A methionine on a strand of the target, an antibiotic biosynthesis monooxygenase from Alphaproteobacteria, lies where two kinds of surface meet. Its side chain joins a nonpolar patch beside neighbouring helices, while its backbone offers hydrogen bonds to the binder, a nanobody.

Target sequence: MTKHTIETVIFRLNDGVSQQEFAKLAHSINDFVAKRDGFIARRLSSSDDGLWIEHVEWATHDAAMAAAAAIENEPGLEPVMKAIDGATLKMHHTALEVSVN

Starting nanobody: ELQLVESGGGLVQAGGSLTVSCAASGRTIFIQIMGWSRQAPGKERELVAGIDKDGDTYYADSVKGRFTISRDNAKNTLYLQMNSLKPEDTAMYYCAADFDGSPPGVSTSDYDYWGQGTQVTVSG

Backbone model:
């Protein structure tokens, strides 16, 4: 049985982008991921000091990789991508080992 | 689409120096690791150097002390400075990148994106 893949993205914003403004921009990614084969869940959170963490659950590693390739060409995402300080962005893909609800 | 384009290869005498460059374009924001590999005729592709976003580096033993990898994030450009070149350094040199920061970046299998290569030939 293939374990789900967790995509974790950690980043900070460029100067001049507020937490509130970015949260609105980040909704644009919901429509994209919801269309992708293998998408399960997305959680985006932040700290008061401006750290952002994206957690996306995918059914398979291949589904996560396909989405990462496709998002590059997705129209309408330029504003959210430009808001992110790319030098701070860290991304990991890990196997889901434990889950509880 | 992420593209990697190498340049700066050429013919150089043994003991000489050469710098090769790799320009990254596309959605480079997702790049977590970058590296240089090489492939000589009849040999397997070998990762010779790697660098992550924190500036932590890897070097293969065969090039350690002679080669220096560096990265200019503002220009999205990767460099390999090669000093004290030997005929056995002759190879096609490939730029590599990956969006996943979890692998240590010490093997060619850690990289999903590759350039077309630039030839380095060391004579003498």
């Amino acid at each position: 049985m293939t374990k789900h893949t967790i995509e974790t993205v950690i980043f900070r914003l460029n100067d001049g982008v507020s937490q509130q403004e970015f949260a609105k921009l980040a909704h644009s990614i919901n429509d994209f991921v919801a269309k992708r084969d293998g998408f399960i869940a997305r959680r985006l959170s932040s700290s008061d000091d401006g750290l952002w963490i994206e957690h996306v659950e995918w059914a398979t590693h291949d589904a996560a990789m396909a989405a990462a390739a496709a998002i590059e060409n997705e129209p309408g995402l330029e504003p959210v991508m430009k808001a992110i300080d790319g030098a701070t962005l860290k991304m990991h893909h890990t196997a889901l080992e434990v889950s509880v609800n | 689409e992420l593209q990697l384009v190498e340049s700066g290869g050429g013919l150089v005498q043994a003991g000489g120096s050469l710098t090769v460059s790799c320009a990254a374009s596309g959605r480079t924001i997702f790049i977590q690791i970058m590296g240089w590999s090489r492939q000589a005729p009849g040999k397997e592709r070998e990762l010779v150097a790697g660098i992550d976003k924190d500036g932590d580096t890897y070097y293969a033993d065969s090039v350690k002390g002679r080669f220096t990898i560096s990265r200019d994030n503002a220009k999205n450009t990767l460099y390999l400075q090669m000093n004290s070149l030997k005929p056995e350094d002759t190879a096609m040199y490939y730029c590599a990148a990956d969006f996943d920061g979890s692998p240590p970046g010490v093997s060619t299998s850690d990289y999903d994106y590759w350039g077309q290569g630039t030839q380095v030939t060391v004579s003498g």

No experiment stands behind the structures or binding outcomes here; all are predictions. Residues are numbered sequentially along each chain, without an antibody numbering scheme.

At the start, binder F30 rests against that methionine, target M91, while binder Q32, D100, G101 and S102 hydrogen-bond along target L89 to H93. Each candidate mutates the current lead, the best nanobody so far, and is compared with it.

## Candidate 1

Here Q32I, F99Y and D100H sharply lower predicted binding. In the lead, Q32 of CDR1 hydrogen-bonds to the backbone of target L89 and M91. In CDR3, D100 bonds to the backbone of target H93, and F99 grazes target M91. Isoleucine cannot make glutamine's side-chain bonds, a plausible cost, but the variant has no reliable pose and the three effects cannot be separated.

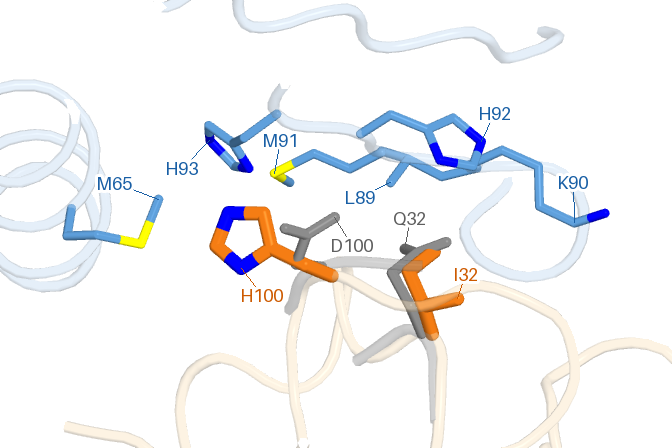
D100H and Q32I laid onto the lead's pose near target L89 to H93, with old side chains gray, new ones orange and target residues blue. Here and below, any dashes link polar atoms that lie close in one sampled model; the text follows the consensus of the predictions, so the two can differ.

## Candidate 2

The Q32E, D54Q and D100H variant is predicted to bind the target far worse, and it cannot be placed with confidence. D54 of CDR2 gives up the charge behind its salt bridge to target K90. Glutamate at binder position 32 keeps glutamine's shape but lacks its amide donor, which may matter opposite backbone carbonyls.

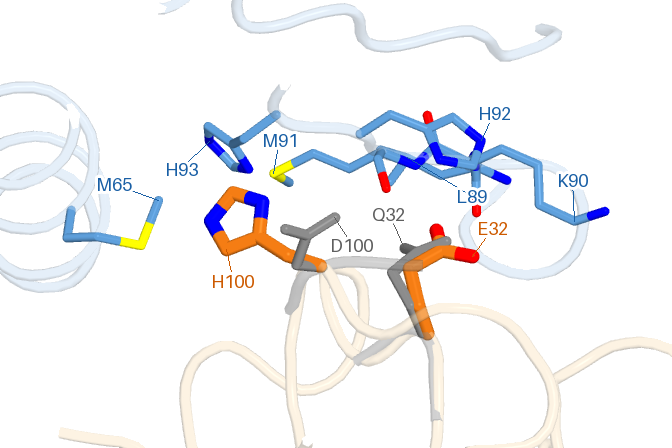
D100H and Q32E superimposed on the lead's pose beside target L89, K90, M91 and H93.

## Candidate 3

Computed affinity following R27M, I29W and D112M turns out lower. In the lead's CDR1, R27 bonds to the backbone of target E72, and I29 nestles against target I84, G86 and L89. D112 of CDR3 only brushes target M65. Losing arginine's donors or crowding the patch with tryptophan could be responsible, though the new pose is uncertain.

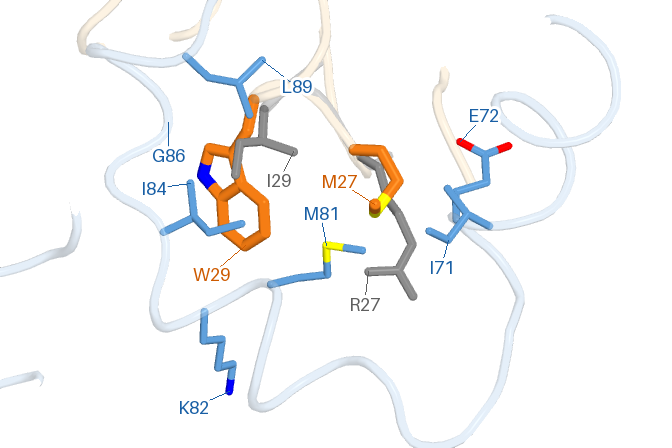
R27M and I29W near target E72, I84, G86 and L89.

## Candidate 4

Here F30M alone greatly lowers modelled binding. The ring of F30, in CDR1, sits among target I71, M81, L89 and M91, and without it no dependable pose emerges. Methionine is also nonpolar, so this hollow seems to need the breadth and rigidity of a ring as well as a greasy surface.

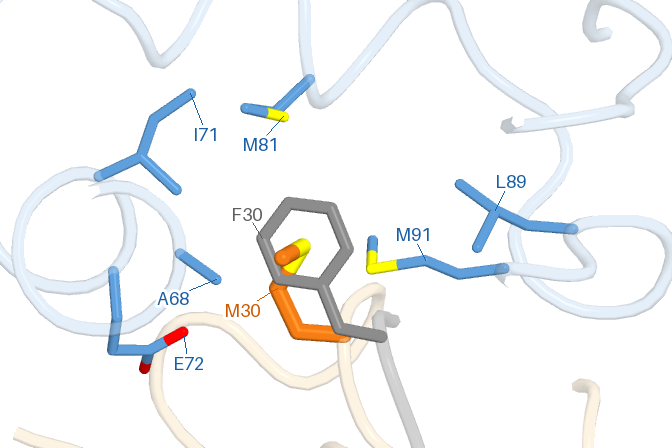
F30M among target I71, M81, L89 and M91.

## Candidate 5

The I33G variant is expected to bind about as well as the lead and is not kept. Neither residue at this CDR1 position holds a target contact, yet CDR3 shifts. Its bonds to target M91, H92 and H93 disappear, while binder F99 settles against target M91 and binder D100 bonds to target H61. The gains and losses may roughly cancel.

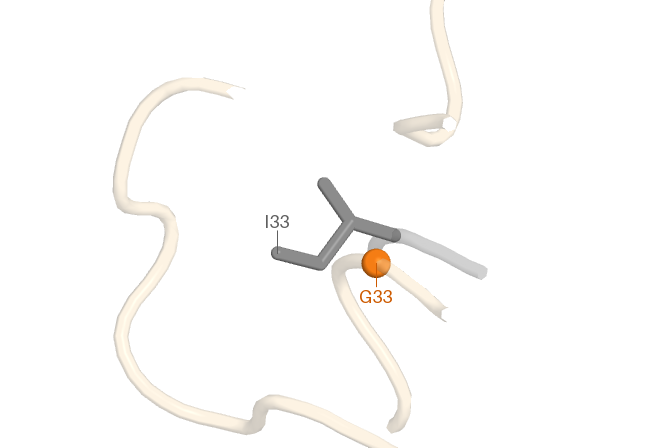
I33G, with no target residue close enough to draw.

## Candidate 6

Predicted affinity following I29V, F30L and K53M turns out much lower, with no trustworthy pose. Both CDR1 mutations shrink side chains that cover the nonpolar patch around target L89. In CDR2, K53 bonds to the backbone of target G86 and L89, which a methionine side chain cannot do. Any of these changes could contribute.

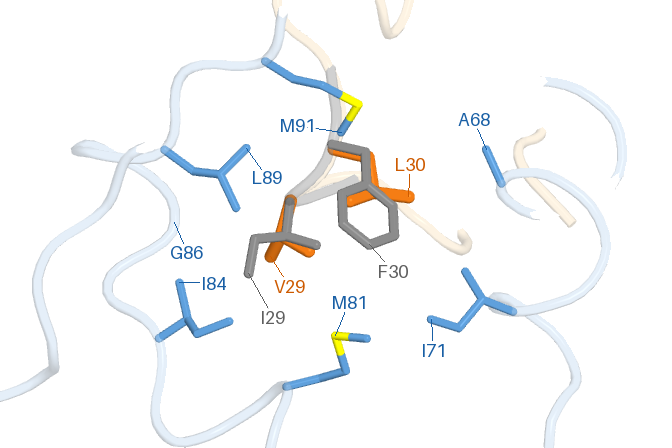
F30L and I29V laid onto the lead's pose near target M81, I84, L89 and M91.

## Candidate 7

Here F99I and S102Q raise predicted binding. Where binder F99 only skimmed target M91, I99 lies against target M65 on a helix. Binder Q102 loses serine's bond to target H92 and finds no lasting replacement. A better fit for the compact, branched isoleucine is a reasonable inference, although the pair is only tested together. Both mutations enter the current lead.

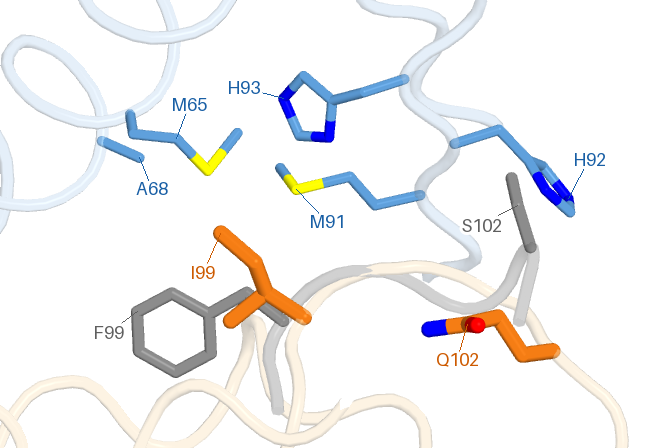
F99I and S102Q beside target M65, M91 and H92.

## Candidate 8

The Q32P and D54E variant binds far worse in the prediction, and its placement is unresolved. Proline removes the amide that reaches the backbone of target L89 and M91, and it constrains the loop. Glutamate preserves the charge facing target K90, but its extra length could disturb the salt bridge.

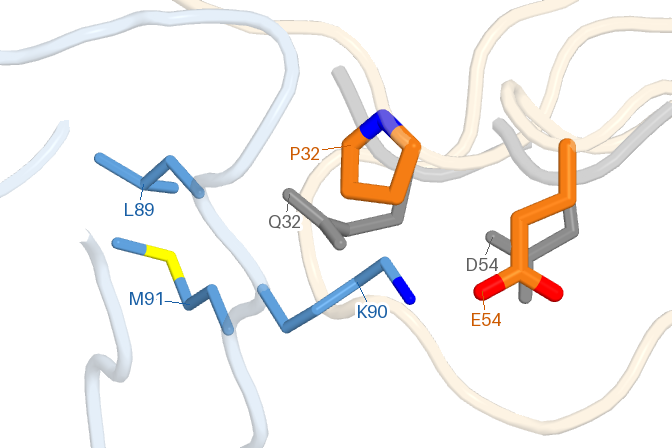
Q32P and D54E superimposed on the lead's pose at target L89, K90 and M91.

## Candidate 9

Modelled affinity following Q32H and I99L turns out much lower, without a convincing pose. Histidine can hydrogen-bond, but its ring may not reach the target backbone as glutamine does. Leucine, meanwhile, reshapes the side chain touching target M65. Every replacement of binder Q32 so far accompanies a large loss, always alongside other mutations.

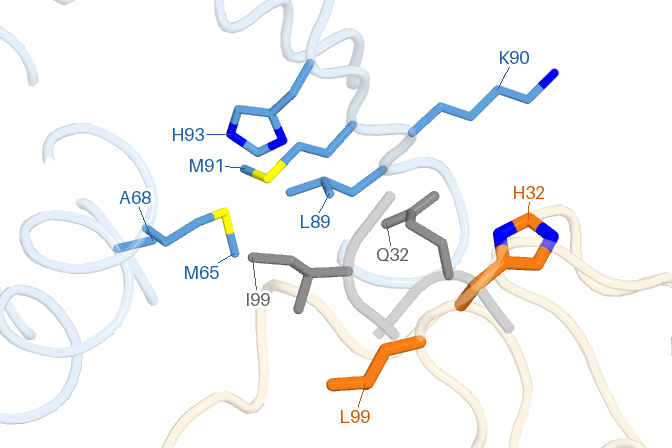
Q32H and I99L near target M65, L89 and M91.

## Candidate 10

Here R27H raises computed binding. In the lead, the arginine bonds to the backbone of target I71, E72 and E74. Histidine instead lies against target A68, A69 and E72, with a main-chain bond to E72. Binder F30 also gains target A68, although framework L2 loses its bond to target E72. The small alanines probably leave a flat helical surface that suits a compact ring. R27H is carried forward.

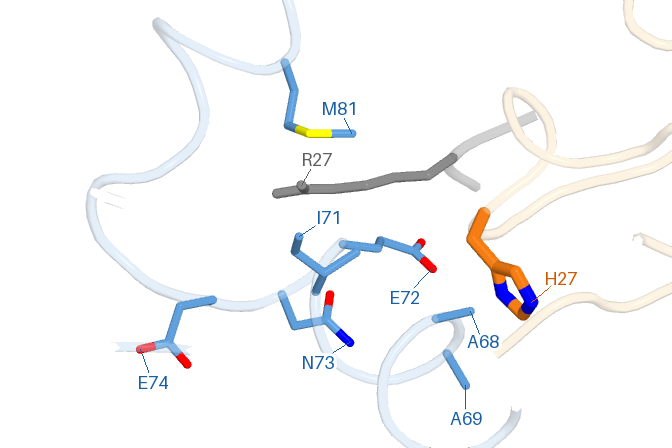
R27H beside target A68, A69, I71 and E72.

## Candidate 11

The I29M, P103L and T108V variant is predicted to bind the target better. Binder I29 by now touches only target G86 and L89, and M29 adds target M81 and I84, perhaps because its flexible chain follows the surface.

The two CDR3 positions make no stable target contact before or after. Nearby, however, binder D100 trades the backbone of target H93 for target H61, and binder Q102 takes up the H93 bond. The credit cannot be divided, and all three mutations join the current lead.

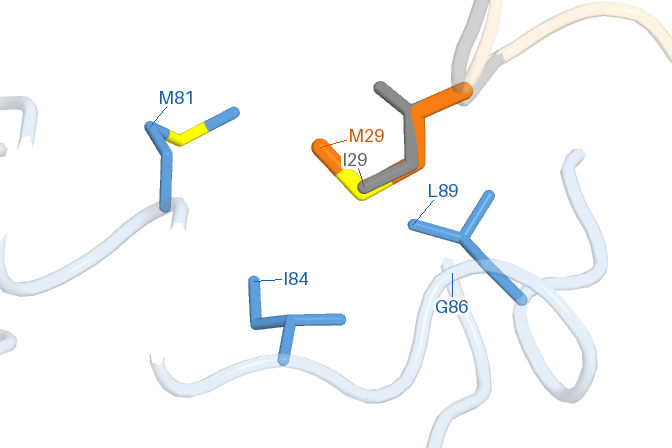
I29M against target M81, I84, G86 and L89.

## Candidate 12

Expected affinity following M29D and I99R turns out far lower. Both binder positions face largely nonpolar surroundings, with I99 now touching target M65, M91 and H93. Burying a charge means stripping away its water, a likely penalty at either site, though there is no reliable pose to confirm it.

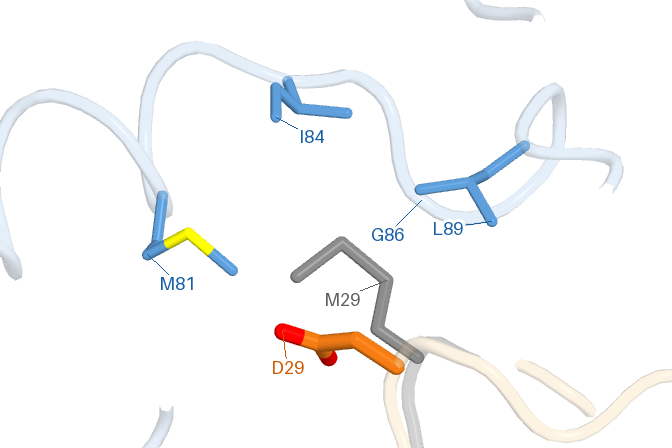
M29D laid onto the lead's pose near target M81, I84, G86 and L89.

## Candidate 13

Here M29Y steeply lowers predicted binding. Tyrosine keeps target M81 and G86 but loses target I84 and L89. Binder H27 also leaves target A68, and binder I99 leaves target H93, despite a new main-chain bond from binder Q102 to target H92. A stiff, bulky ring apparently fits this patch poorly and unsettles other parts of the interface.

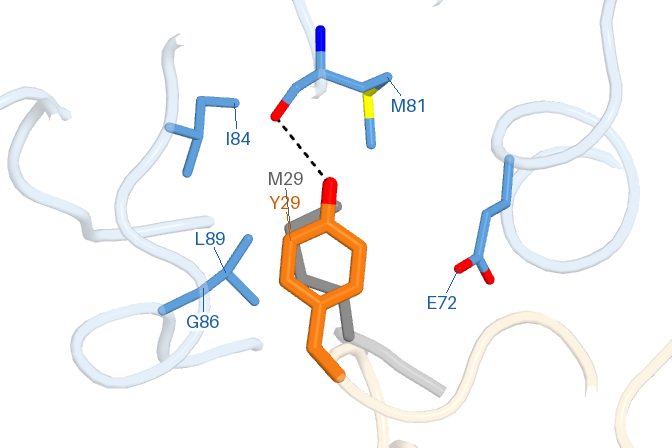
M29Y near target M81, I84, G86 and L89.

## Candidate 14

The F30V variant is computed to bind far worse and yields no credible pose. In the current lead, F30 spans target A68, I71, M81, L89 and M91. Valine is presumably too short to fill that space. Together with F30M, this single mutation points to a need for phenylalanine's size and shape.

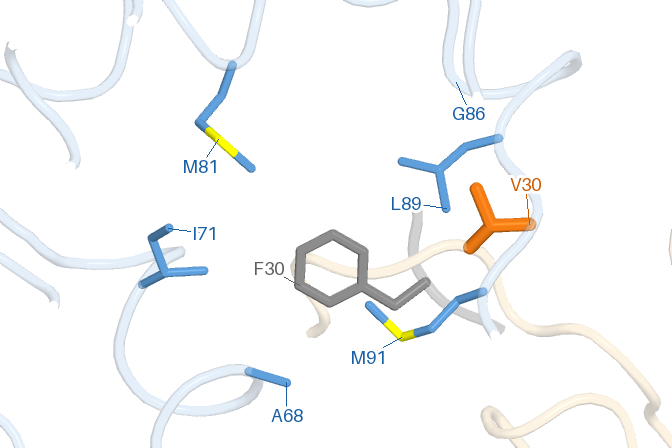
F30V superimposed on the lead's pose among target A68, I71, M81, L89 and M91.

## Candidate 15

Predicted affinity following D54A turns out lower. Alanine loses the salt bridge to target K90 and makes no lasting contact of its own. Binder K53 also slips off target K90, and binder M29 off target I84. The charge pair appears useful, though removing it costs less than replacing binder F30.

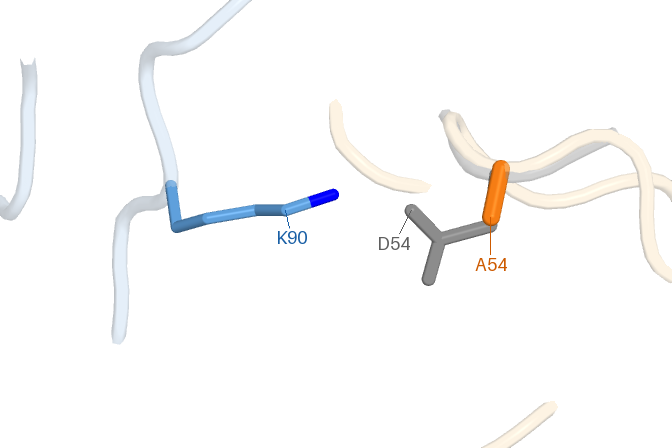
D54A opposite target K90.

## Candidate 16

Here G26R and M29L strongly lower modelled binding. Binder G26 hardly reaches target E72, whereas R26 touches and bonds to target N73. Binder L29 keeps target M81 and L89 but exchanges I84 and G86 for a main-chain bond to E72. Binder H27 loses its hold on target A68 and A69 and its bond to E72. CDR1 seems to shift, so the new bonds come at the expense of established contacts.

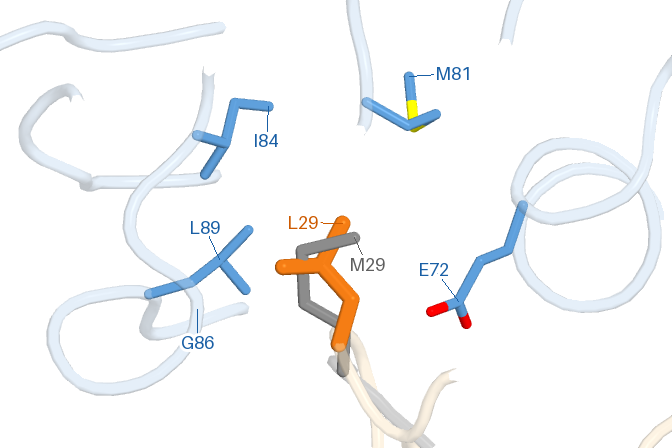
M29L near target E72, M81, I84 and L89.

## Candidate 17

The D98T variant is expected to bind the target better and becomes the current lead. Neither aspartate nor threonine at this CDR3 position steadily touches the target, and the visible gain is binder Q102 leaning on target H92. Removing a charge might help the loop settle, but the contacts do not fully explain the improvement.

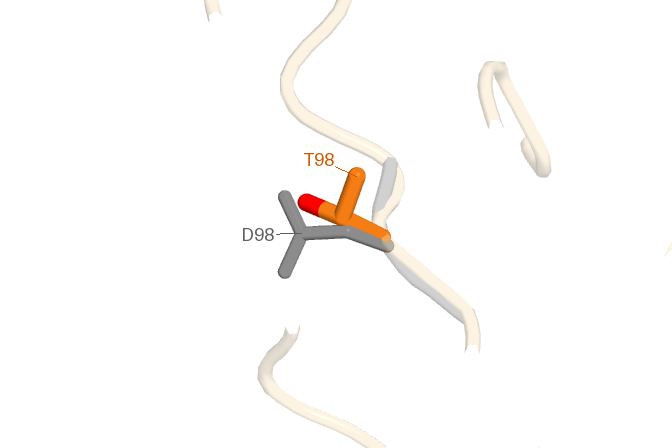
D98T, with no target residue near enough to show.

## Candidate 18

Computed affinity following M29F and D100G turns out far lower. Binder F29 covers target I84, G86 and L89 and adds target M81, which M29 no longer touches in the lead. Glycine, however, forfeits aspartate's bonds to target H61 and H93. Binder H27 also leaves target A68 and A69, and binder Q32 loses its bond to target L89. Ring bulk, lost bonds or a looser CDR3 could each be responsible.

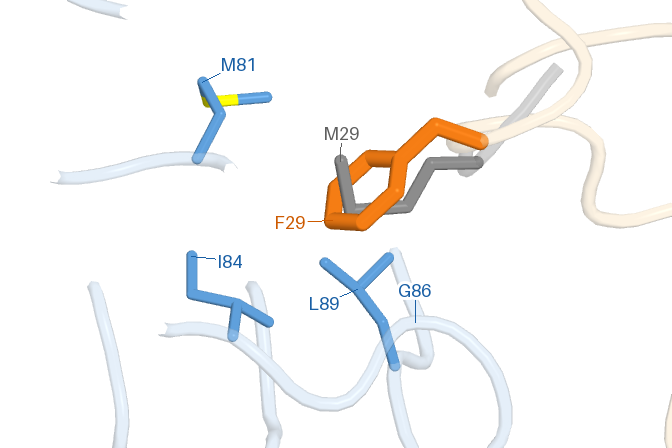
M29F against target M81, I84, G86 and L89.

## Candidate 19

Here H27R and F30L greatly lower predicted binding. Arginine leaves target A68 and A69, bonds to the backbone of target I71 and E72, and forms a salt bridge with target E78. Binder L2 regains its bond to target E72. Binder L30, though, retains only target L89 from the hollow that phenylalanine filled. The added polar contacts apparently cannot repay the lost packing.

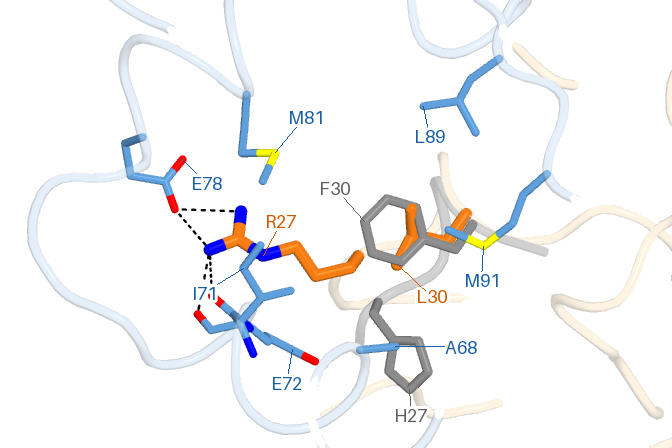
H27R and F30L near target A68, E72, E78, L89 and M91.

## The resulting design

Candidate 17 is the best overall and is predicted to bind far better than the starting nanobody, with a confidently modelled interface. It carries R27H, I29M, D98T, F99I, S102Q, P103L and T108V.

Final nanobody: ELQLVESGGGLVQAGGSLTVSCAASGHTMFIQIMGWSRQAPGKERELVAGIDKDGDTYYADSVKGRFTISRDNAKNTLYLQMNSLKPEDTAMYYCAATIDGQLPGVSVSDYDYWGQGTQVTVSG

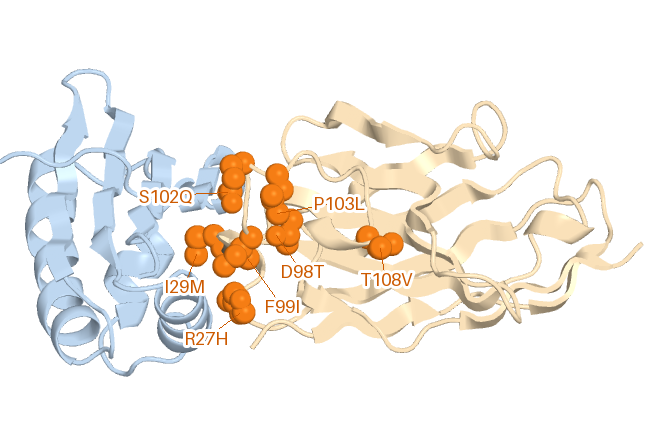
The whole final complex, with the target pale blue, the binder pale orange and the side chains that differ from the start as orange spheres.

## What this target wants

The predictions favor a CDR1 that closely fits the target's nonpolar surface. The clearest preference is phenylalanine at binder position 30, between target M91 and the helices. Histidine at binder position 27 suits target A68 and A69, and flexible methionine at binder position 29 suits target I84, G86 and L89.

Along the target strand, they favor polar partners: binder Q32, K53, G101 and Q102 for the backbone, binder D54 for target K90, and binder D100 for target H61 and H93. Of these, only D54 is tested alone. In CDR3 they also favor threonine at position 98, which seems to act indirectly, and, less certainly, isoleucine at 99 against target M65.

In the binder, the predictions argue against smaller or more flexible side chains at 30, tyrosine at 29 and removing the acid at 54. On the weaker evidence of combined mutations, they also discourage other rings at 29, charges at 29 or 99, and replacing Q32 or D100.